Student: The target is the DUF559 domain-containing protein from Robertkochia marina: MWKGANQQTFLKARELRRHTTESESVMKTLLNSNQFKAYKFRYQHPLGIYIVDFYSHRLQLVIEVDGEYHNTKKQIEFDNKRTEFLEYHNLKVIRFSNRMVLNNIKQVELALRSLIENNFPSAL

The starting nanobody, numbered sequentially along its chain, is: QVQLVESGGGLVQPGGSLRLSCAASGFPLSKYVTSWVRQAPGEGFEWVSSIFPNGVVLDGDSAKGRFTTSRDDAKNTLYLQMSNLQPEDTGVYYCATSKIFTPFGRYDSWGQGTQVTVSS

Structure prediction before any mutation:
Amino acid sequence: MWKGANQQTFLKARELRRHTTESESVMKTLLNSNQFKAYKFRYQHPLGIYIVDFYSHRLQLVIEVDGEYHNTKKQIEFDNKRTEFLEYHNLKVIRFSNRMVLNNIKQVELALRSLIENNFPSAL
Amino acid sequence: QVQLVESGGGLVQPGGSLRLSCAASGFPLSKYVTSWVRQAPGEGFEWVSSIFPNGVVLDGDSAKGRFTTSRDDAKNTLYLQMSNLQPEDTGVYYCATSKIFTPFGRYDSWGQGTQVTVSS
Repeated sequence: MWKGANQQTFLKARELRRHTTESESVMKTLLNSNQFKAYKFRYQHPLGIYIVDFYSHRLQLVIEVDGEYHNTKKQIEFDNKRTEFLEYHNLKVIRFSNRMVLNNIKQVELALRSLIENNFPSAL
Repeated sequence: QVQLVESGGGLVQPGGSLRLSCAASGFPLSKYVTSWVRQAPGEGFEWVSSIFPNGVVLDGDSAKGRFTTSRDDAKNTLYLQMSNLQPEDTGVYYCATSKIFTPFGRYDSWGQGTQVTVSS
């Protein structure tokens, strides 16, 4: 079932896949590792008008690796609207900053396991 | 009744220490991401730290090296041990919970906050 995707969103998804950042590459490697690969996270996945960093259909879960815009009022409002859209479509959203992923990947791994286990216990 | 109650704030001189507490009732903190968030006068909210259900802690820039976040599951209480406090740490400190981790976004529940004032 499509979560609001359209043809223009698919075309954007293809173009954006060529522009991987370092933190997204680190997260992609983590999500392809043995402990997460069964959830089949898809990179740069179109959902409605948005293109999300990582999506697991099995978990109905979006993972975002956000830039260095934390604590700005406009960035917080933008992230809230994006989150509200995804949650309206019954998707959960988890966000990590670039710095968390690049500097604390082991803690990010453990945090992600905790969230999956606590929110999706039947998927284990 | 579901509640989050912060305490332990106060007036402290620069370089001082405080320990904040957040007592939860009506639900177990260990099933949520539990976060410290602060608001300086005239400023927006700043994420300080989060502790996850499994006990893992992620710290924001303001907490690194100076603040320690912990949780006592038996007392259902979140703690923030602050050291080497400076005037820029002045603000209202809130505990907040969420099922997911979006430190720059919305939280499901909030306490009423405890004031921390750092001045000479």

Tutor: Every structure and binding change here comes from computational prediction, not measurement.

Student: Which way does F52Y/R106K in the binder shift affinity?

Tutor: Sharply downward, in the prediction. Phe52 in CDR2 rests against the target's helical Ala111 and Leu115, while Arg106 in CDR3 has no steady partner. The candidate has no reliable pose. An added hydroxyl may suit that nonpolar patch poorly, but neither substitution is isolated.

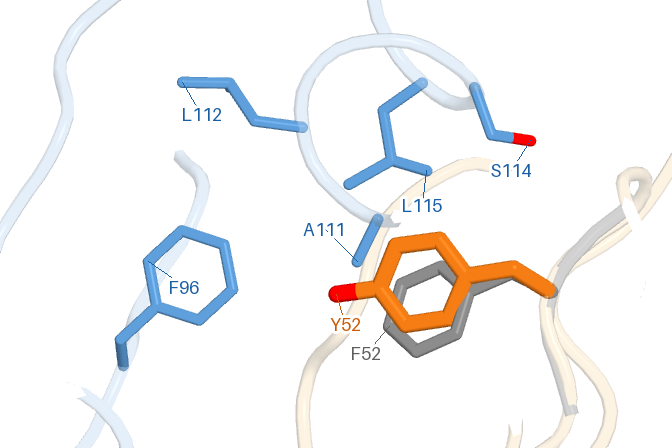
F52Y overlaid on the baseline pose near target Ala111 and Leu115, with the old side chain gray, the new orange and target residues blue. Only one of the repeated predictions is pictured each time, with dashes for its possible hydrogen bonds; some don't hold up in repeat predictions, and the text doesn't count them.

Student: Following N54Y/V56I, how does the binder compare with the baseline?

Tutor: It is predicted to bind far worse. In CDR2, Asn54 hydrogen-bonds to the backbone of target Leu110 and, through its own backbone, to target Ser114. Binder Val56 touches target Gln107 and Leu110. Larger side chains may crowd this helix, though their placement is uncertain.

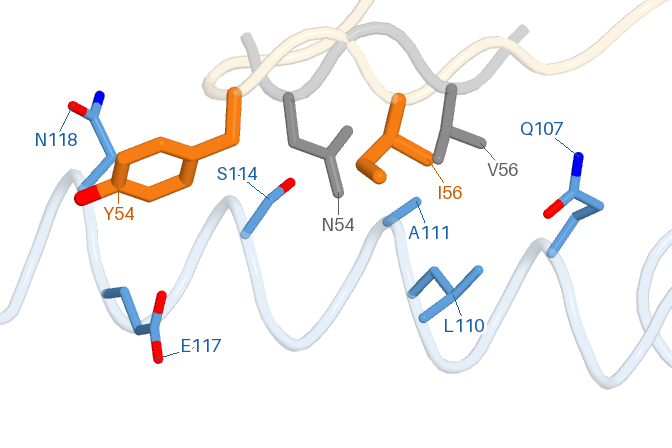
N54Y/V56I beside target Gln107, Leu110 and Ser114.

Student: What does N54Q/F101Y do to recognition?

Tutor: Predicted recognition suffers greatly, leaving no dependable pose. Phe101 in CDR3 pairs backbones with target Arg95 and lies against target Phe96 and Met100. Tyrosine adds polarity there, while glutamine lengthens the binder's hydrogen-bonding side chain at 54. Either could be responsible.

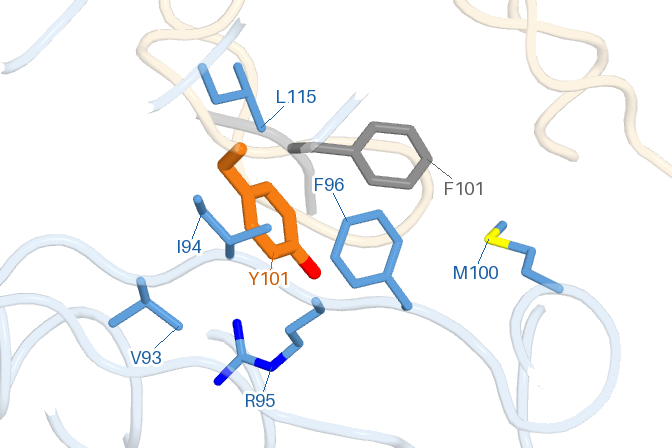
F101Y overlaid on the baseline pose near target Arg95, Phe96 and Met100.

Student: Is L58P/F101Y worse at binding than the baseline?

Tutor: Yes, far worse as modelled, with no trustworthy arrangement. Binder Leu58 normally covers target Phe96 and Gln107. Proline shortens that reach and constrains the backbone, although the accompanying tyrosine could also explain the loss.

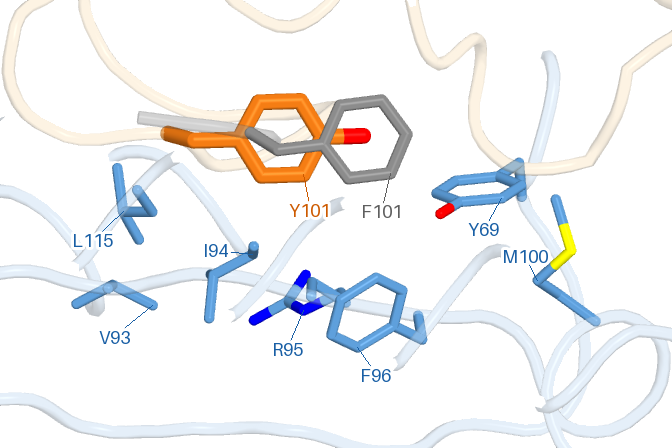
F101Y among target Ile94, Arg95 and Phe96.

Student: After F52Y/T102N, does binding go down?

Tutor: Yes, predicted binding falls steeply, so the starting design remains the baseline. Binder Thr102 leans on target Arg95, but the new contacts are unresolved. Both candidates carrying Tyr52 fare badly, which casts suspicion on a hydroxyl beside target Ala111 and Leu115.

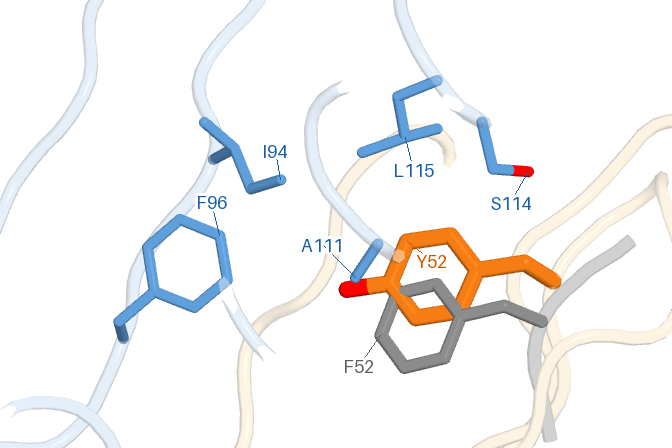
F52Y beside target Phe96, Ala111 and Leu115.

Student: In which direction does I100L/P103R move affinity?

Tutor: Upward, by prediction, and this becomes the baseline. In CDR3, Ile100 touches target Lys92 and Val93; leucine, branching farther from the backbone, meets Lys92, Ile94 and Asn119. Binder Pro103 only grazes target Arg95 and Met100, whereas arginine forms a salt bridge with target Asp66 and contacts Ser97 and Met100. Framework Asp61 also gains packing against target Arg99. Either substitution could supply the benefit.

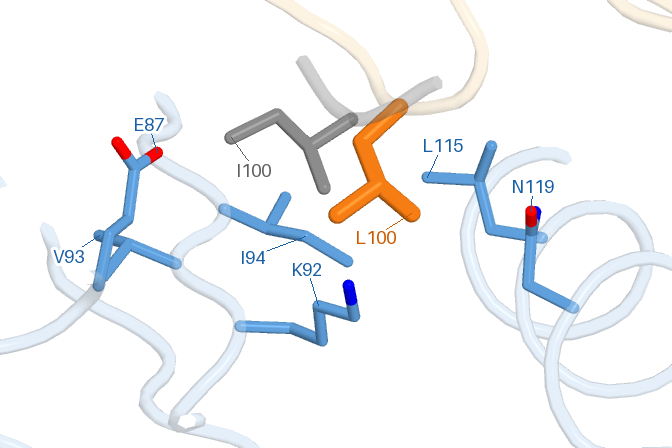
I100L among target Lys92, Val93, Ile94 and Asn119.

Student: How does K99R/F104T compare with that baseline?

Tutor: It is expected to bind comparably and is not kept. Binder residue 99 hydrogen-bonds to target Asn119 through its backbone, which arginine preserves. Binder Phe104 merely brushes target His70, so threonine, with no steady contact, probably gives up little.

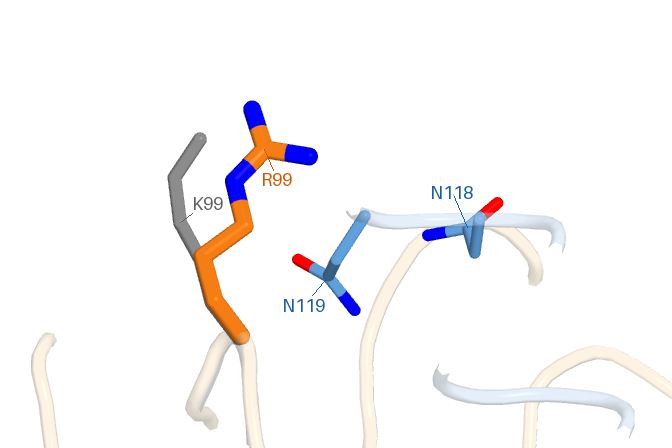
K99R beside target Asn118 and Asn119.

Student: How does F52I/F104L affect recognition?

Tutor: It suffers badly in the prediction, and no convincing pose emerges. Since binder position 104 has just tolerated threonine, the likelier cause is losing Phe52's broad ring against target Ala111 and Leu115.

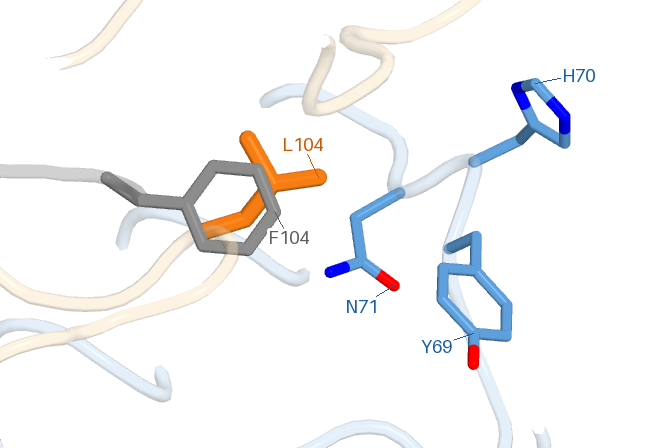
F104L near target Tyr69, His70 and Asn71.

Student: Is K99N/F101W a weaker binder than the baseline?

Tutor: Yes, it is predicted to be much weaker. Binder Phe101 now sits against target Ile94, Arg95, Phe96 and Met100, where tryptophan may be too bulky. Asparagine could in principle retain the backbone bond to target Asn119, but the pose is too uncertain to tell.

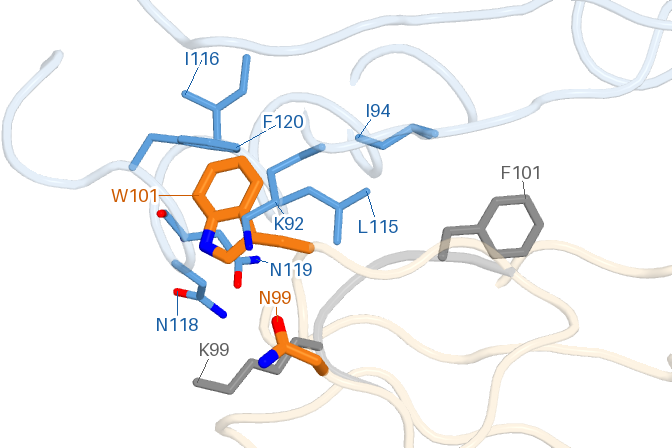
K99N/F101W overlaid on the baseline pose near target Ile94, Leu115 and Asn119.

Student: Does binding drop after F52L/L100F?

Tutor: Yes, computed binding drops heavily, without a credible pose. The binder loses a ring facing target Ala111 and Leu115, and gains one where Leu100 meets target Lys92, Ile94 and Asn119. Both positions stay hydrophobic, suggesting that shape matters too.

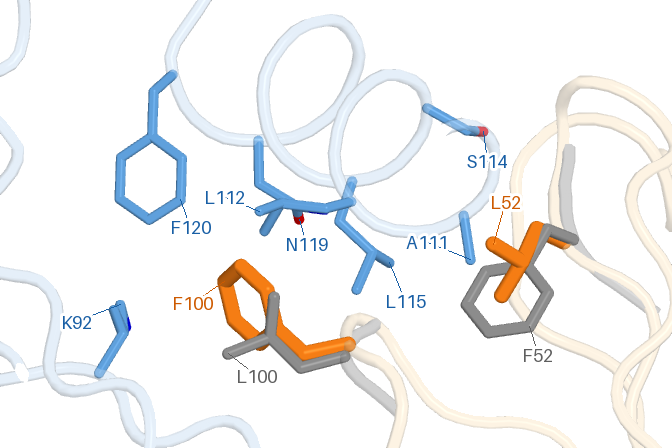
F52L/L100F overlaid on the baseline pose near target Lys92, Ala111 and Leu115.

Student: Where does V33P/R103S send affinity?

Tutor: Far downward, as modelled. Binder Ser103 loses the salt bridge to target Asp66 and only skims Arg95, Phe96 and Ser97. In CDR1, Pro33 presses on target Leu115, which valine scarcely reaches. Binder Phe101 regains its backbone bond with target Arg95, and binder Phe104 meets target Asp66 and Arg95. These mixed changes do not settle the cause; proline may strain CDR1.

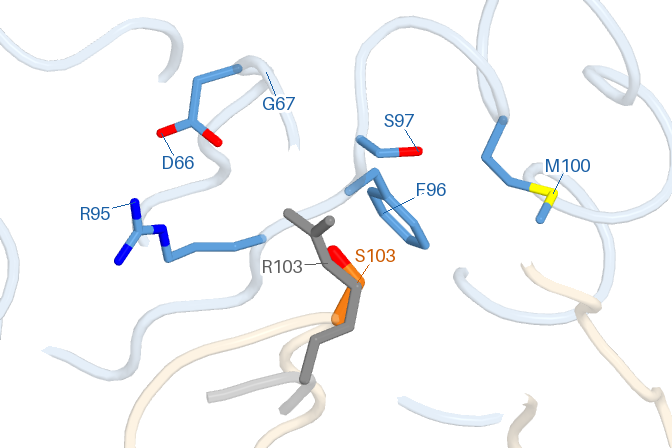
R103S near target Asp66, Arg95 and Ser97.

Student: Following P53N/R103N, how does binding compare?

Tutor: It is predicted to be far worse, with no reliable placement. Binder Pro53 rests on target Asn118 and may hold CDR2 in shape. Asparagine at 103 also cannot form a salt bridge with target Asp66. The two effects cannot be separated.

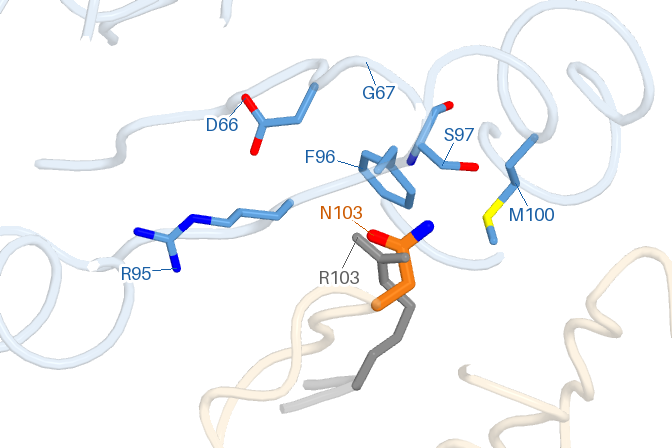
R103N near target Asp66, Ser97 and Met100.

Student: What is the effect of S30T/R103P on recognition?

Tutor: Predicted recognition improves, and both substitutions enter the baseline. Neither serine nor threonine at CDR1 position 30 makes steady contact. The restored Pro103 trades target Asp66, Ser97 and Met100 for Tyr69, so that salt bridge is dispensable. Binder Phe101 loses target Ile94 but recovers its backbone bond with Arg95, while binder Thr102 gains target Val93 and Ile94. CDR3 may sit better along this strand, though neither substitution earns sole credit.

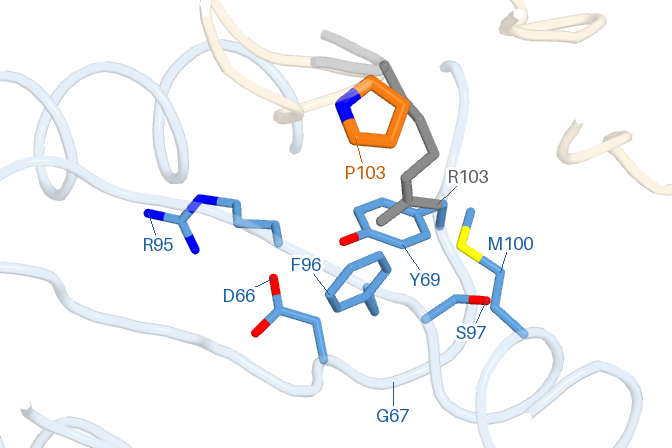
R103P near target Asp66, Tyr69 and Arg95.

Student: Does V56G/F101M bind worse than this baseline?

Tutor: Yes, far worse by prediction, and its pose is unresolved. Glycine removes the side chain touching target Gln107, Leu110 and Ala111. Methionine replaces a rigid ring against target Arg95, Phe96 and Met100 with a flexible chain. Both plausibly loosen the packing.

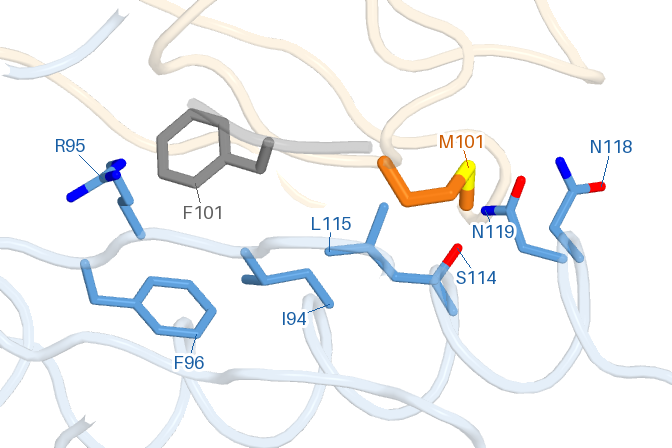
F101M overlaid on the baseline pose near target Ile94, Arg95 and Phe96.

Student: After K99R/T102N, does binding decline?

Tutor: No, predicted binding stays level, and the baseline stands. Binder Arg99 keeps the backbone bond to target Asn119. Binder Asn102 retains target Arg95 but loses Val93 and Ile94, suggesting that those extra threonine contacts matter little.

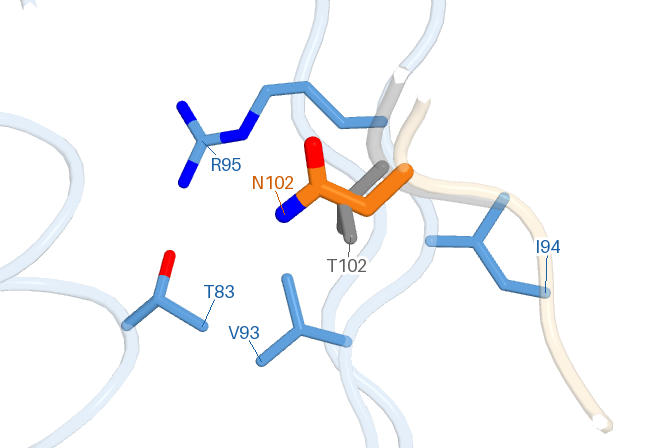
T102N beside target Val93, Ile94 and Arg95.

Student: Which way does L100V/R106T shift affinity?

Tutor: Expected affinity falls sharply. The shorter Val100 keeps target Lys92 but misses Ile94 and Asn119. Binder Arg106 forms a salt bridge with target Glu87 in this baseline, whereas threonine finds no steady partner. Binder Val56 and Thr102 also lose target Ala111 and Ile94, respectively, although binder Val57 gains a backbone bond to target Gln107. Lost reach, lost charge or both could be responsible.

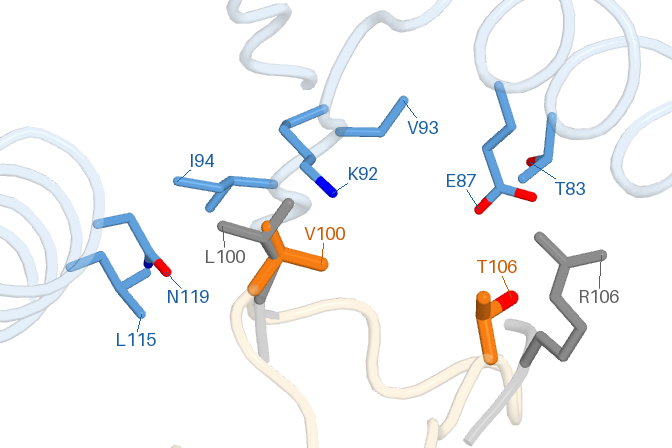
L100V/R106T near target Glu87, Lys92, Ile94 and Asn119.

Student: Which design is best overall?

Tutor: The one carrying S30T/I100L, with position 103 back at proline. It has a confidently modelled interface and is predicted to bind far better than the start: QVQLVESGGGLVQPGGSLRLSCAASGFPLTKYVTSWVRQAPGEGFEWVSSIFPNGVVLDGDSAKGRFTTSRDDAKNTLYLQMSNLQPEDTGVYYCATSKLFTPFGRYDSWGQGTQVTVSS

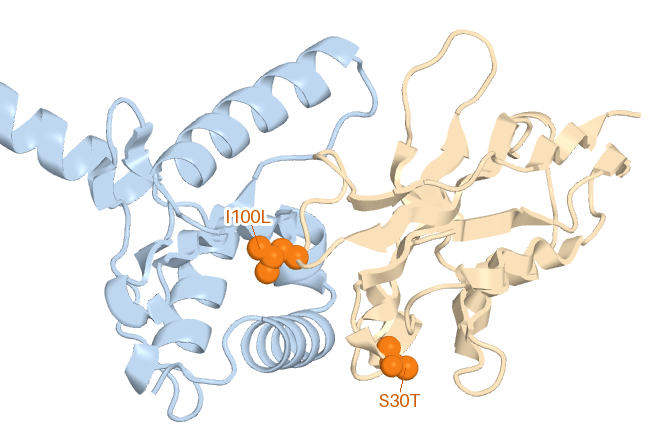
The final complex, with the target pale blue, the binder pale orange and the S30T/I100L side chains as orange spheres.

Student: What does this target want from a binder?

Tutor: The predictions favor closely fitted CDR2 side chains against the target's helix: aromatic Phe52 on Ala111 and Leu115, rigid Pro53 on Asn118, compact Asn54 hydrogen-bonding to Leu110 and Ser114, and aliphatic Val56 and Leu58 around Gln107. In CDR3, they favor Leu100 reaching target Ile94 and Asn119, and Phe101 covering target Phe96 and Met100 while pairing backbones with Arg95.

Around that core, binder Pro103 and Phe104 meet target Tyr69, and binder Asp61 and Arg106 pair with the target's oppositely charged Arg99 and Glu87. Binder positions 99, 102 and 104 tolerate some change. The predictions argue against altering the rings at 52 and 101, resizing 54, 56 or 100, or putting proline at 33 or 58, though each warning rests on paired substitutions.